Designing a nanobody against a Bacteroidales single-stranded DNA-binding protein

The surface this nanobody covers on its target, a single-stranded DNA-binding protein from Bacteroidales, is built mostly from beta strands, with a helix along one side and the loop that leads into the C-terminal tail. It mixes hydrophobic patches with charged side chains. All structures and outcomes here are computed, with each mutation's effect judged from how a model rates the interface, and nothing has been measured.

Target sequence: MPSINKVILLGHVGKEPDIRYVDQGVCVAQVRLATNEPGYTLANGTQVPERTEWHNVIFWRKLAETVEKYVHTGDAIYVEGKIQSRSYDDKQGITRYITEIWAEDLKLFSSKKDTAPTNG

Starting nanobody: EVQLVESGGGLVQAGGSLRLFCAASGFPVSRSDMAWLRQAPGKRREWVALILRSGLALYADSVKDRFTISRDNAKNTVSLQMNSLKPEDTAIYFCARFGKGGGPLWGQGTQVTVSS

Co-folded model of the target and the binder:
Amino acid sequence: MPSINKVILLGHVGKEPDIRYVDQGVCVAQVRLATNEPGYTLANGTQVPERTEWHNVIFWRKLAETVEKYVHTGDAIYVEGKIQSRSYDDKQGITRYITEIWAEDLKLFSSKKDTAPTNG
Amino acid sequence: EVQLVESGGGLVQAGGSLRLFCAASGFPVSRSDMAWLRQAPGKRREWVALILRSGLALYADSVKDRFTISRDNAKNTVSLQMNSLKPEDTAIYFCARFGKGGGPLWGQGTQVTVSS
Repeated sequence: MPSINKVILLGHVGKEPDIRYVDQGVCVAQVRLATNEPGYTLANGTQVPERTEWHNVIFWRKLAETVEKYVHTGDAIYVEGKIQSRSYDDKQGITRYITEIWAEDLKLFSSKKDTAPTNG
Repeated sequence: EVQLVESGGGLVQAGGSLRLFCAASGFPVSRSDMAWLRQAPGKRREWVALILRSGLALYADSVKDRFTISRDNAKNTVSLQMNSLKPEDTAIYFCARFGKGGGPLWGQGTQVTVSS
């Protein structure tokens, strides 16, 4: 049975990325990404307020290195990836569930340091 | 050699329209994720519109319903139709191409000035 697991996010970085180097120097970056949903009014006059959805985005290897170099709090970024749900036991032994977006593509929109590829 | 060249900028009165063009060479726009960004004086460059290789178009809230990004595969160009222009839209507009995992390639930009 064929299936699809695909996520597209474009939002703003909520805090400085959390960068780690693990086994044999592999870079891993975690980004808290905010996306906003605008408010609206229902037909019956009820106001639905604007809300922010927070996403845990995980980058690996070269994408993580790009995050380390160029991604900062407040930056707009585009991410494509897959939803990955996992569990862990916390310090009290309680099973916690988290949902992460494992990134497969990254597009940077704002830049303090322009490192565009060869341009002619 | 990969190049992006923007054109079509100019001076326009508020409420008017302009169409920007981005001529690409060295790669097919049909197989690329492309965007328009803009930079107002003293401000950071911000994204305006994005068109994915799938054809999905995404817009910043400030321009949604006024701007339209599109591709012409035969001419290998990307365009930005800008309607109902406001003084706040005054900026240098840049065409961008995104590669996998990296920052964008940008052109030199085209100036858009919207007078009150």

Residues are numbered sequentially along each chain, without an antibody numbering scheme. Mutations are always in the nanobody, and each trial starts from the best design so far.

Trial 1. D to S at position 33 in CDR1, with F to L at 98 and G to F at 99 in CDR3, is predicted to improve binding. D33 forms a salt bridge with target K107 but sits near the like charge of target D105; serine gives up both and still touches K107. L98 keeps the contacts with target K107 and F109, while F99 only grazes the surface. The nanobody shifts, bringing its K100 against target D105 and its P104 against target S110. No single mutation can take the credit, and all three carry forward.

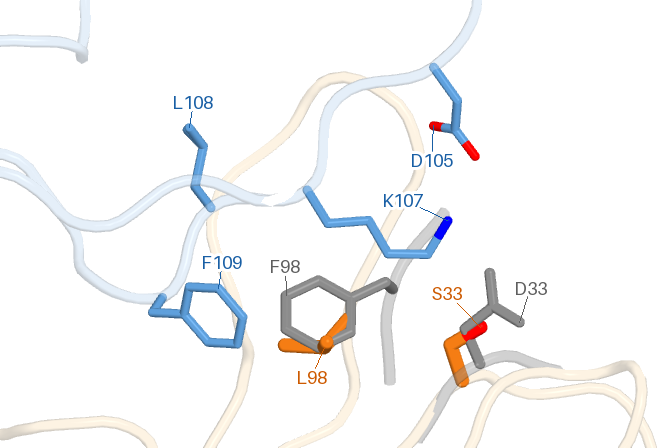
F to L at 98 and D to S at 33 near target D105, K107, L108 and F109, with old side chains gray, new ones orange and target residues blue. Dashes in these pictures mark polar contacts in a single prediction; a bond that most other predictions lack is treated as absent in the text.

Trial 2. L to F at position 50 and L to V at 56 in CDR2, with F to I at 99, is strongly disfavored by the calculation. Beforehand, L50 rests on target Y78 and L56 brushes target I8. The model cannot place the mutant reliably, so the cause is unclear.

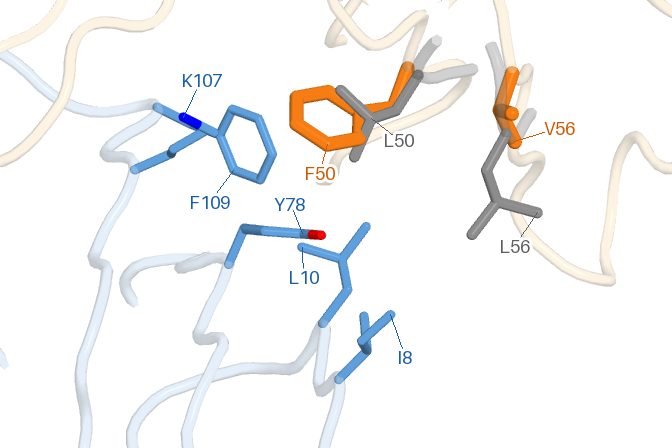
L to F at 50 and L to V at 56, with target I8, L10, Y78 and F109.

Trial 3. L to D at position 52 in CDR2 is expected to hurt badly. The leucine lies against the ring of target Y78, and without it no dependable binding arrangement emerges. Trading a hydrophobic contact for a charge may be too costly with the rest of the design as it stands.

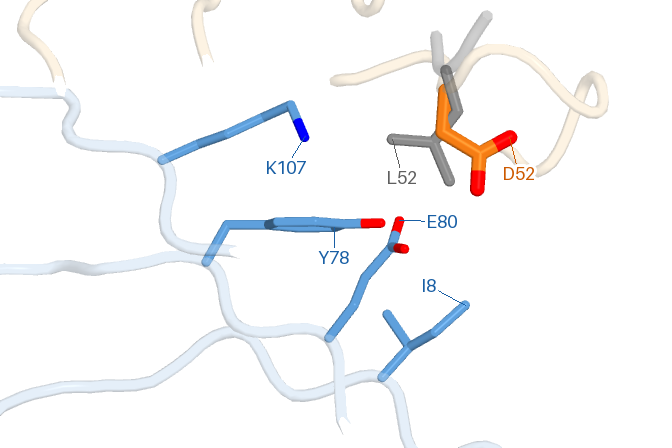
L to D at 52, with target I8, Y78, E80 and K107.

Trial 4. With F to D at position 99, the modelled interaction gets weaker. Both side chains only skim target L106 and K107, so the contacts do not explain the loss.

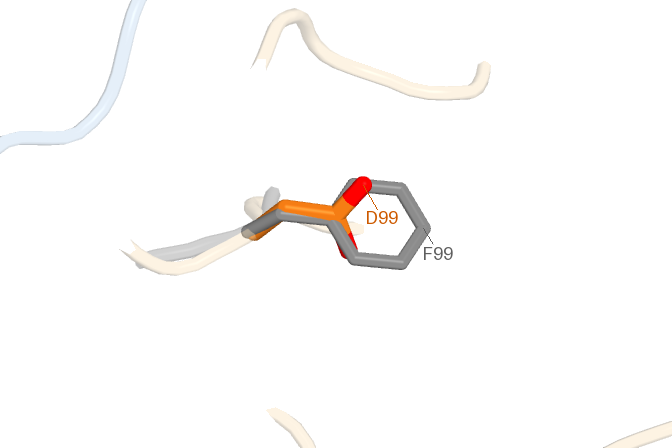
F to D at 99, with no target residue near enough to be drawn.

Trial 5. L to I at position 52 and L to M at 58 in CDR2, with G to N at 101 in CDR3, leaves the prediction about level. I52 retains the contact with target Y78, and M58 leans on it more fully than leucine does. N101, however, loses glycine's backbone hydrogen bonds to target T66 and L106. Gain and loss may cancel, and the mutations are not kept.

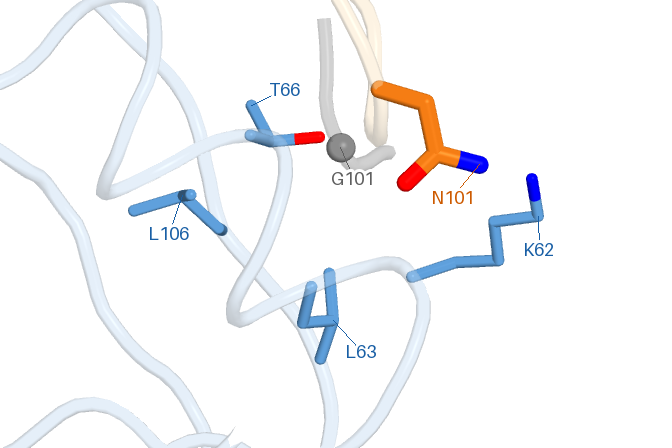
G to N at 101, with target K62, L63, T66 and L106.

Trial 6. K to G at position 100 in CDR3 is predicted to impair binding. Lysine lies against target D105, whereas glycine makes only faint contacts. The neighboring G101 also loses its hydrogen bonds to target T66 and L106, suggesting that the side chain at 100 helps seat the loop.

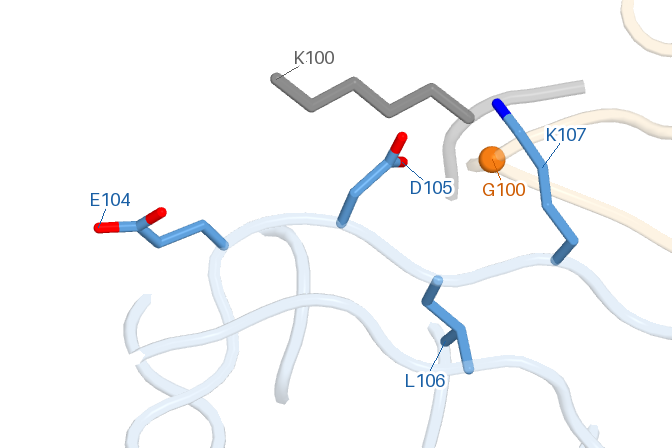
K to G at 100, with target E104, D105, L106 and K107.

Trial 7. F to H at position 99 is disfavored by the calculation. Histidine keeps a glancing touch on target L106 and loses the one on K107, too little change to explain the result convincingly.

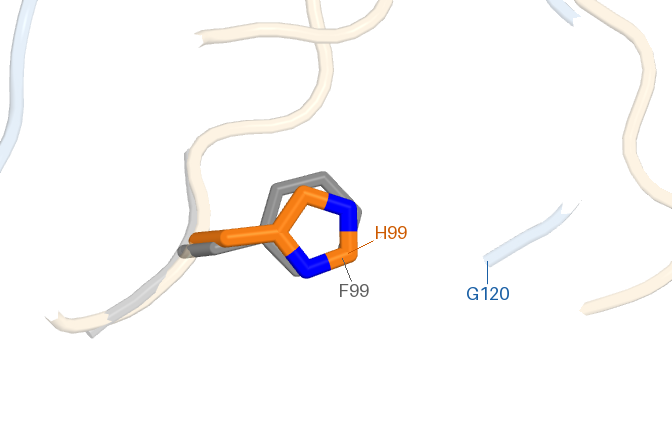
F to H at 99, with target G120.

Trial 8. F to Y at position 99 is expected to hurt. Tyrosine adds just a hydroxyl and skims target L106 and K107 as before. The contacts offer no reason, but an aromatic ring alone is evidently not enough.

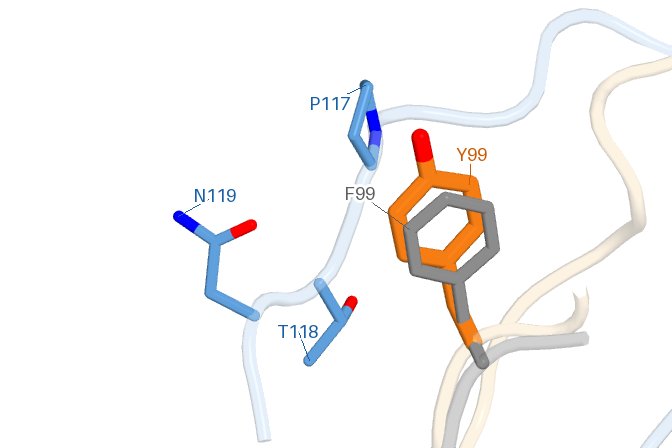
F to Y at 99, with target P117, T118 and N119.

Trial 9. S to L at position 33, F to Y at 99 and P to R at 104 in CDR3 make the modelled interaction much weaker. S33 touches target K107 and P104 nestles against target L108, F109 and S110, but the mutant has no reliable placement. Tyrosine is already unfavorable alone, and the larger side chains at 33 and 104 may add crowding.

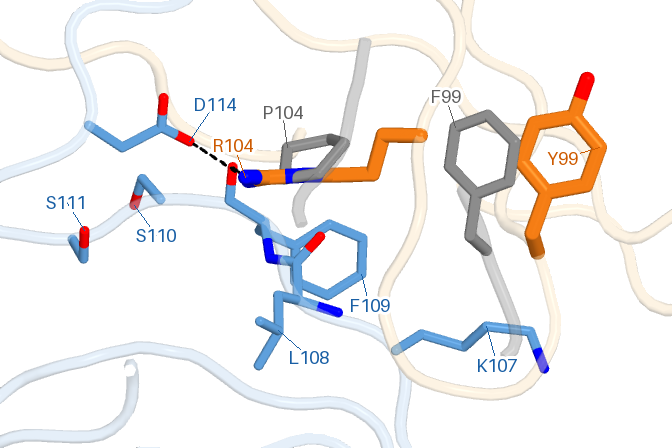
P to R at 104 and F to Y at 99, with target K107, L108, F109, S110 and D114.

Trial 10. K to N at position 100 is favored by the calculation. Asparagine stays against target D105 and adds a hydrogen bond to the backbone of target L106. Its short amide seems better suited than a long, flexible lysine to the exposed edge of this strand. N100 joins the best design so far.

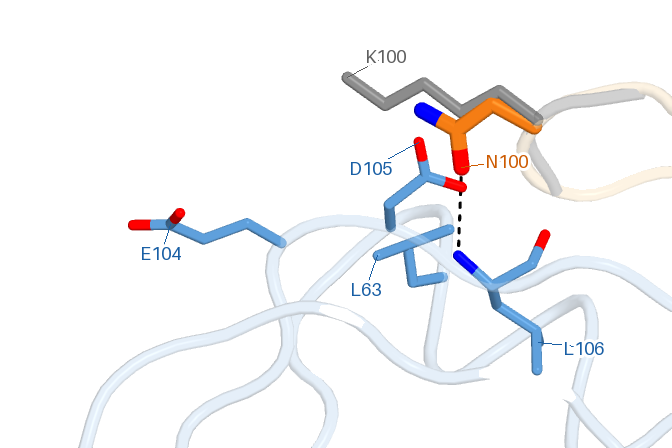
K to N at 100, with target L63, E104, D105 and L106.

Trial 11. L to F at position 98, F to S at 99 and N to K at 100 are predicted to impair binding severely. F98 still meets target K107 and F109, but S99 hardly reaches the surface and K100 lacks the hydrogen bond to target L106. The nanobody moves: its R44 gains a hydrogen bond to target S110, while its P104 leaves L108, F109 and S110. Undoing the gain at 100 probably accounts for part of the loss.

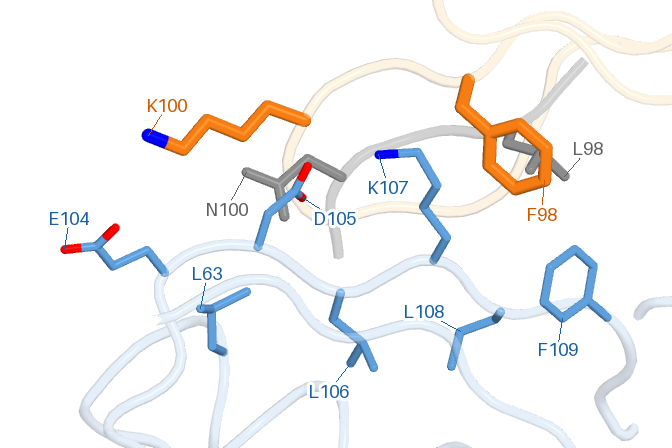
L to F at 98 and N to K at 100, with target D105, L106, K107 and F109.

Trial 12. S to G at position 33, L to D at 56 and P to F at 104 are heavily disfavored by the calculation. The original residues touch target K107, I8 and the L108 to S110 stretch, respectively. The model finds no convincing complex for the mutant, so the blame cannot be divided.

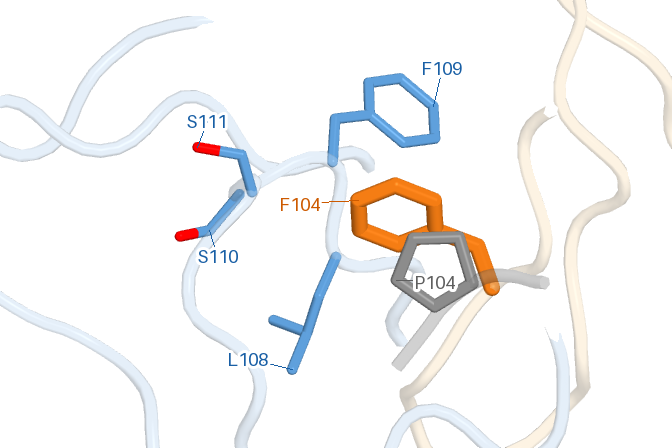
P to F at 104, with target L108, F109, S110 and S111.

Trial 13. F to M at position 99 weakens the modelled interaction. Methionine brushes the same target residues, but N100 loses its hydrogen bond to target L106, and L50 comes away from target Y78. F99 may matter indirectly, by shaping CDR3.

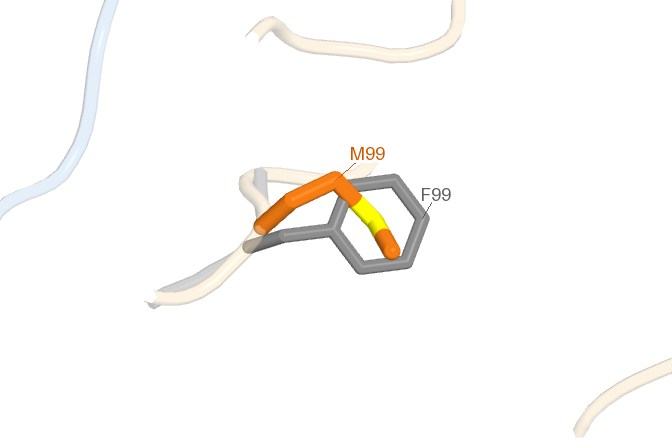
F to M at 99, with no target residue near enough to be drawn.

Trial 14. L to N at position 52, N to G at 100 and P to I at 104 make little predicted difference. N52 hydrogen-bonds to target Y78, G100 gives up the bond to target L106, and I104 holds target F109 and S110 but not L108. Nanobody L50, L56 and L58 gain contacts with target F109, I8 and L10, while S33 and W106 lose theirs with K107 and S110. The CDR2 gains may offset the losses, and the best design so far stays.

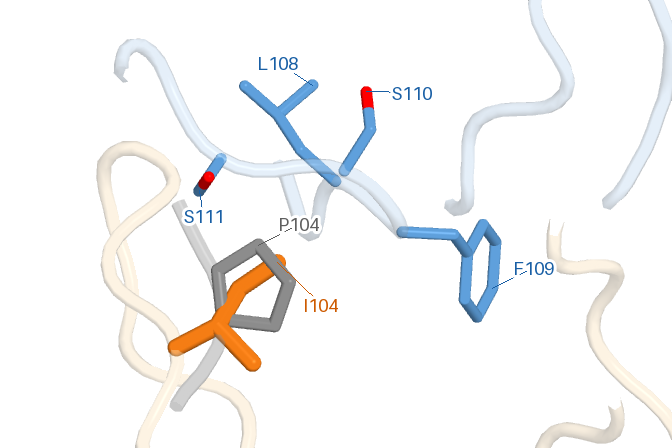
P to I at 104, with target L108, F109, S110 and S111.

Trial 15. F to N at position 99, G to K at 102 and P to A at 104, all in CDR3, are expected to hurt. N99 and K102 remain marginal contacts, and A104 keeps only a light touch on target L108, apparently too small to cover F109 and S110. N100 also slips off target D105.

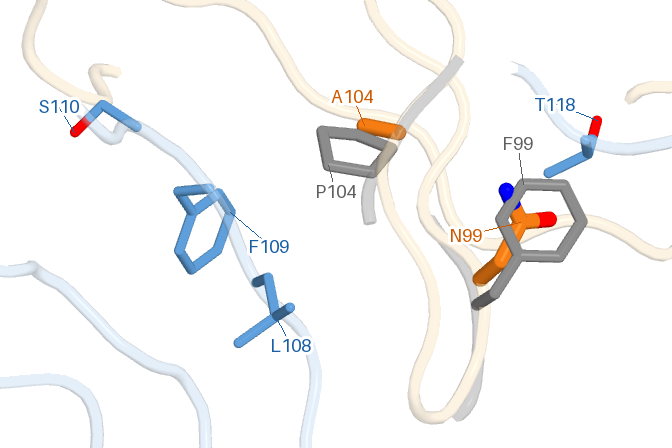
P to A at 104 and F to N at 99, with target L108, F109, S110 and T118.

Trial 16. With N to Y at position 100, the modelled interaction gets far weaker. Tyrosine reaches target L63 and still touches D105, but the hydrogen bond to the L106 backbone is gone. Lysine lacks that bond too, so the bulky ring may be an additional burden.

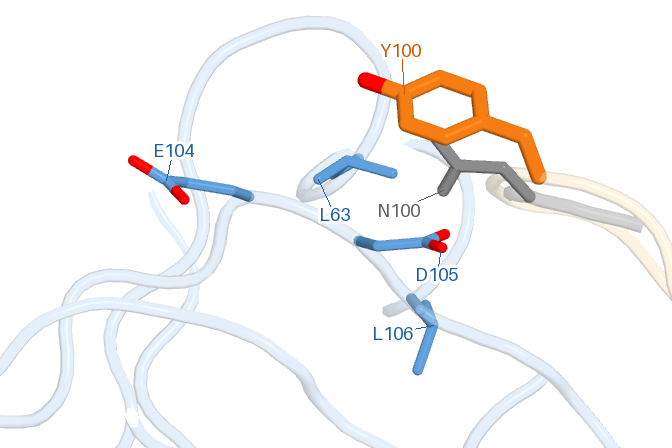
N to Y at 100, with target L63, E104, D105 and L106.

Trial 17. L to H at position 98, N to K at 100 and P to I at 104 are predicted to impair binding sharply. H98 keeps target K107 and F109 and adds a hydrogen bond to the L108 backbone. Yet the nanobody repositions, K100 has no stable partner, and I104 merely grazes L108. Nanobody G101 loses its backbone bonds and W106 leaves target S110, so the new bond seems poor compensation for an unseated loop.

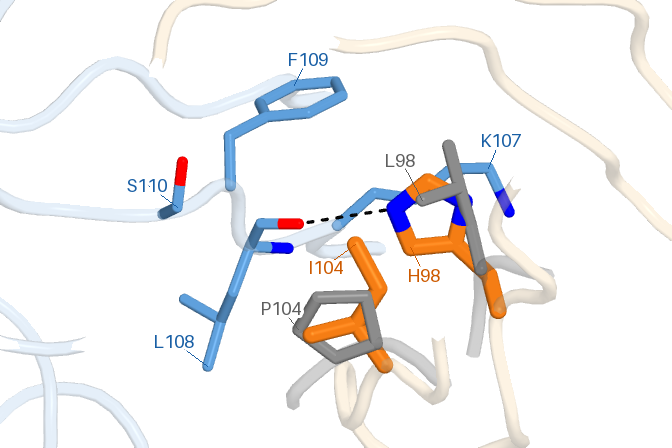
L to H at 98 and P to I at 104, with target K107, L108, F109 and S110.

Trial 18. L to D at position 52, L to F at 58 and P to I at 104 are predicted to improve binding. D52 touches and hydrogen-bonds to target Y78, despite the like charge of nearby E80. F58 extends leucine's contact with Y78 across target I8 and L10, a hydrophobic patch that suits a broad ring. I104 sits on target F109 and S110, while nanobody S33 and W106 lose contact with K107 and S110. The same aspartate is strongly disfavored in trial 3, so its effect seems to depend on its company, now including F58, N100 and I104. All three mutations are kept, with none individually credited.

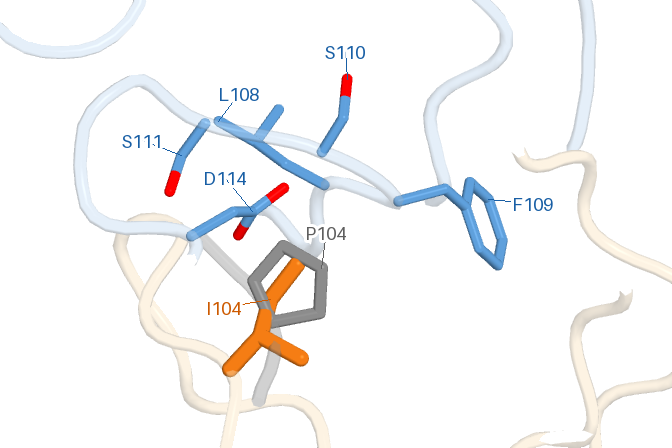
P to I at 104, with target L108, F109, S110 and D114.

The design from trial 18 is the best overall. Its predicted binding is far better than the start's, though the model is only moderately confident in the interface. It carries S33, D52, F58, L98, F99, N100 and I104.

Final nanobody: EVQLVESGGGLVQAGGSLRLFCAASGFPVSRSSMAWLRQAPGKRREWVALIDRSGLAFYADSVKDRFTISRDNAKNTVSLQMNSLKPEDTAIYFCARLFNGGGILWGQGTQVTVSS

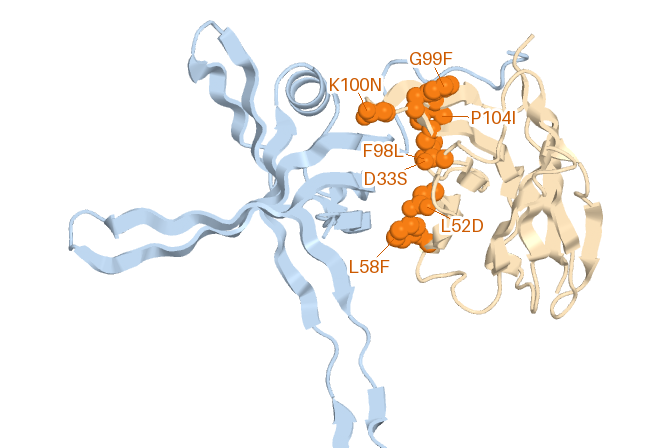
The final complex, with the target pale blue, the nanobody pale orange and side chains that differ from the start as orange spheres.

The predictions favor a binder that covers two hydrophobic areas and fastens to a strand edge. Target F109 is surrounded by nonpolar side chains at nanobody positions 37, 47, 98 and 104. Target I8, L10 and Y78 take an aromatic ring at 58, helped by L50 and W47. Position 52 can offer Y78 a hydrophobic contact or, in the right setting, a hydrogen bond. The unchanged R53 forms salt bridges with target E80 and D105, while framework F94 and W106 meet the target's tail at P117 and D114.

Along the strand edge, the calculation favors asparagine at 100, which finally hydrogen-bonds to the backbones of target E104 and L106, beside a glycine at 101 whose backbone bonds to T66 and L106. It also prefers phenylalanine at 99 to every single substitution tried, despite little direct contact. The predictions argue against replacing F99, placing a bulky ring at 100, or introducing aspartate at 52 without supporting changes. Arginine, phenylalanine and alanine at 104 also merit caution, though each is tested only alongside other mutations.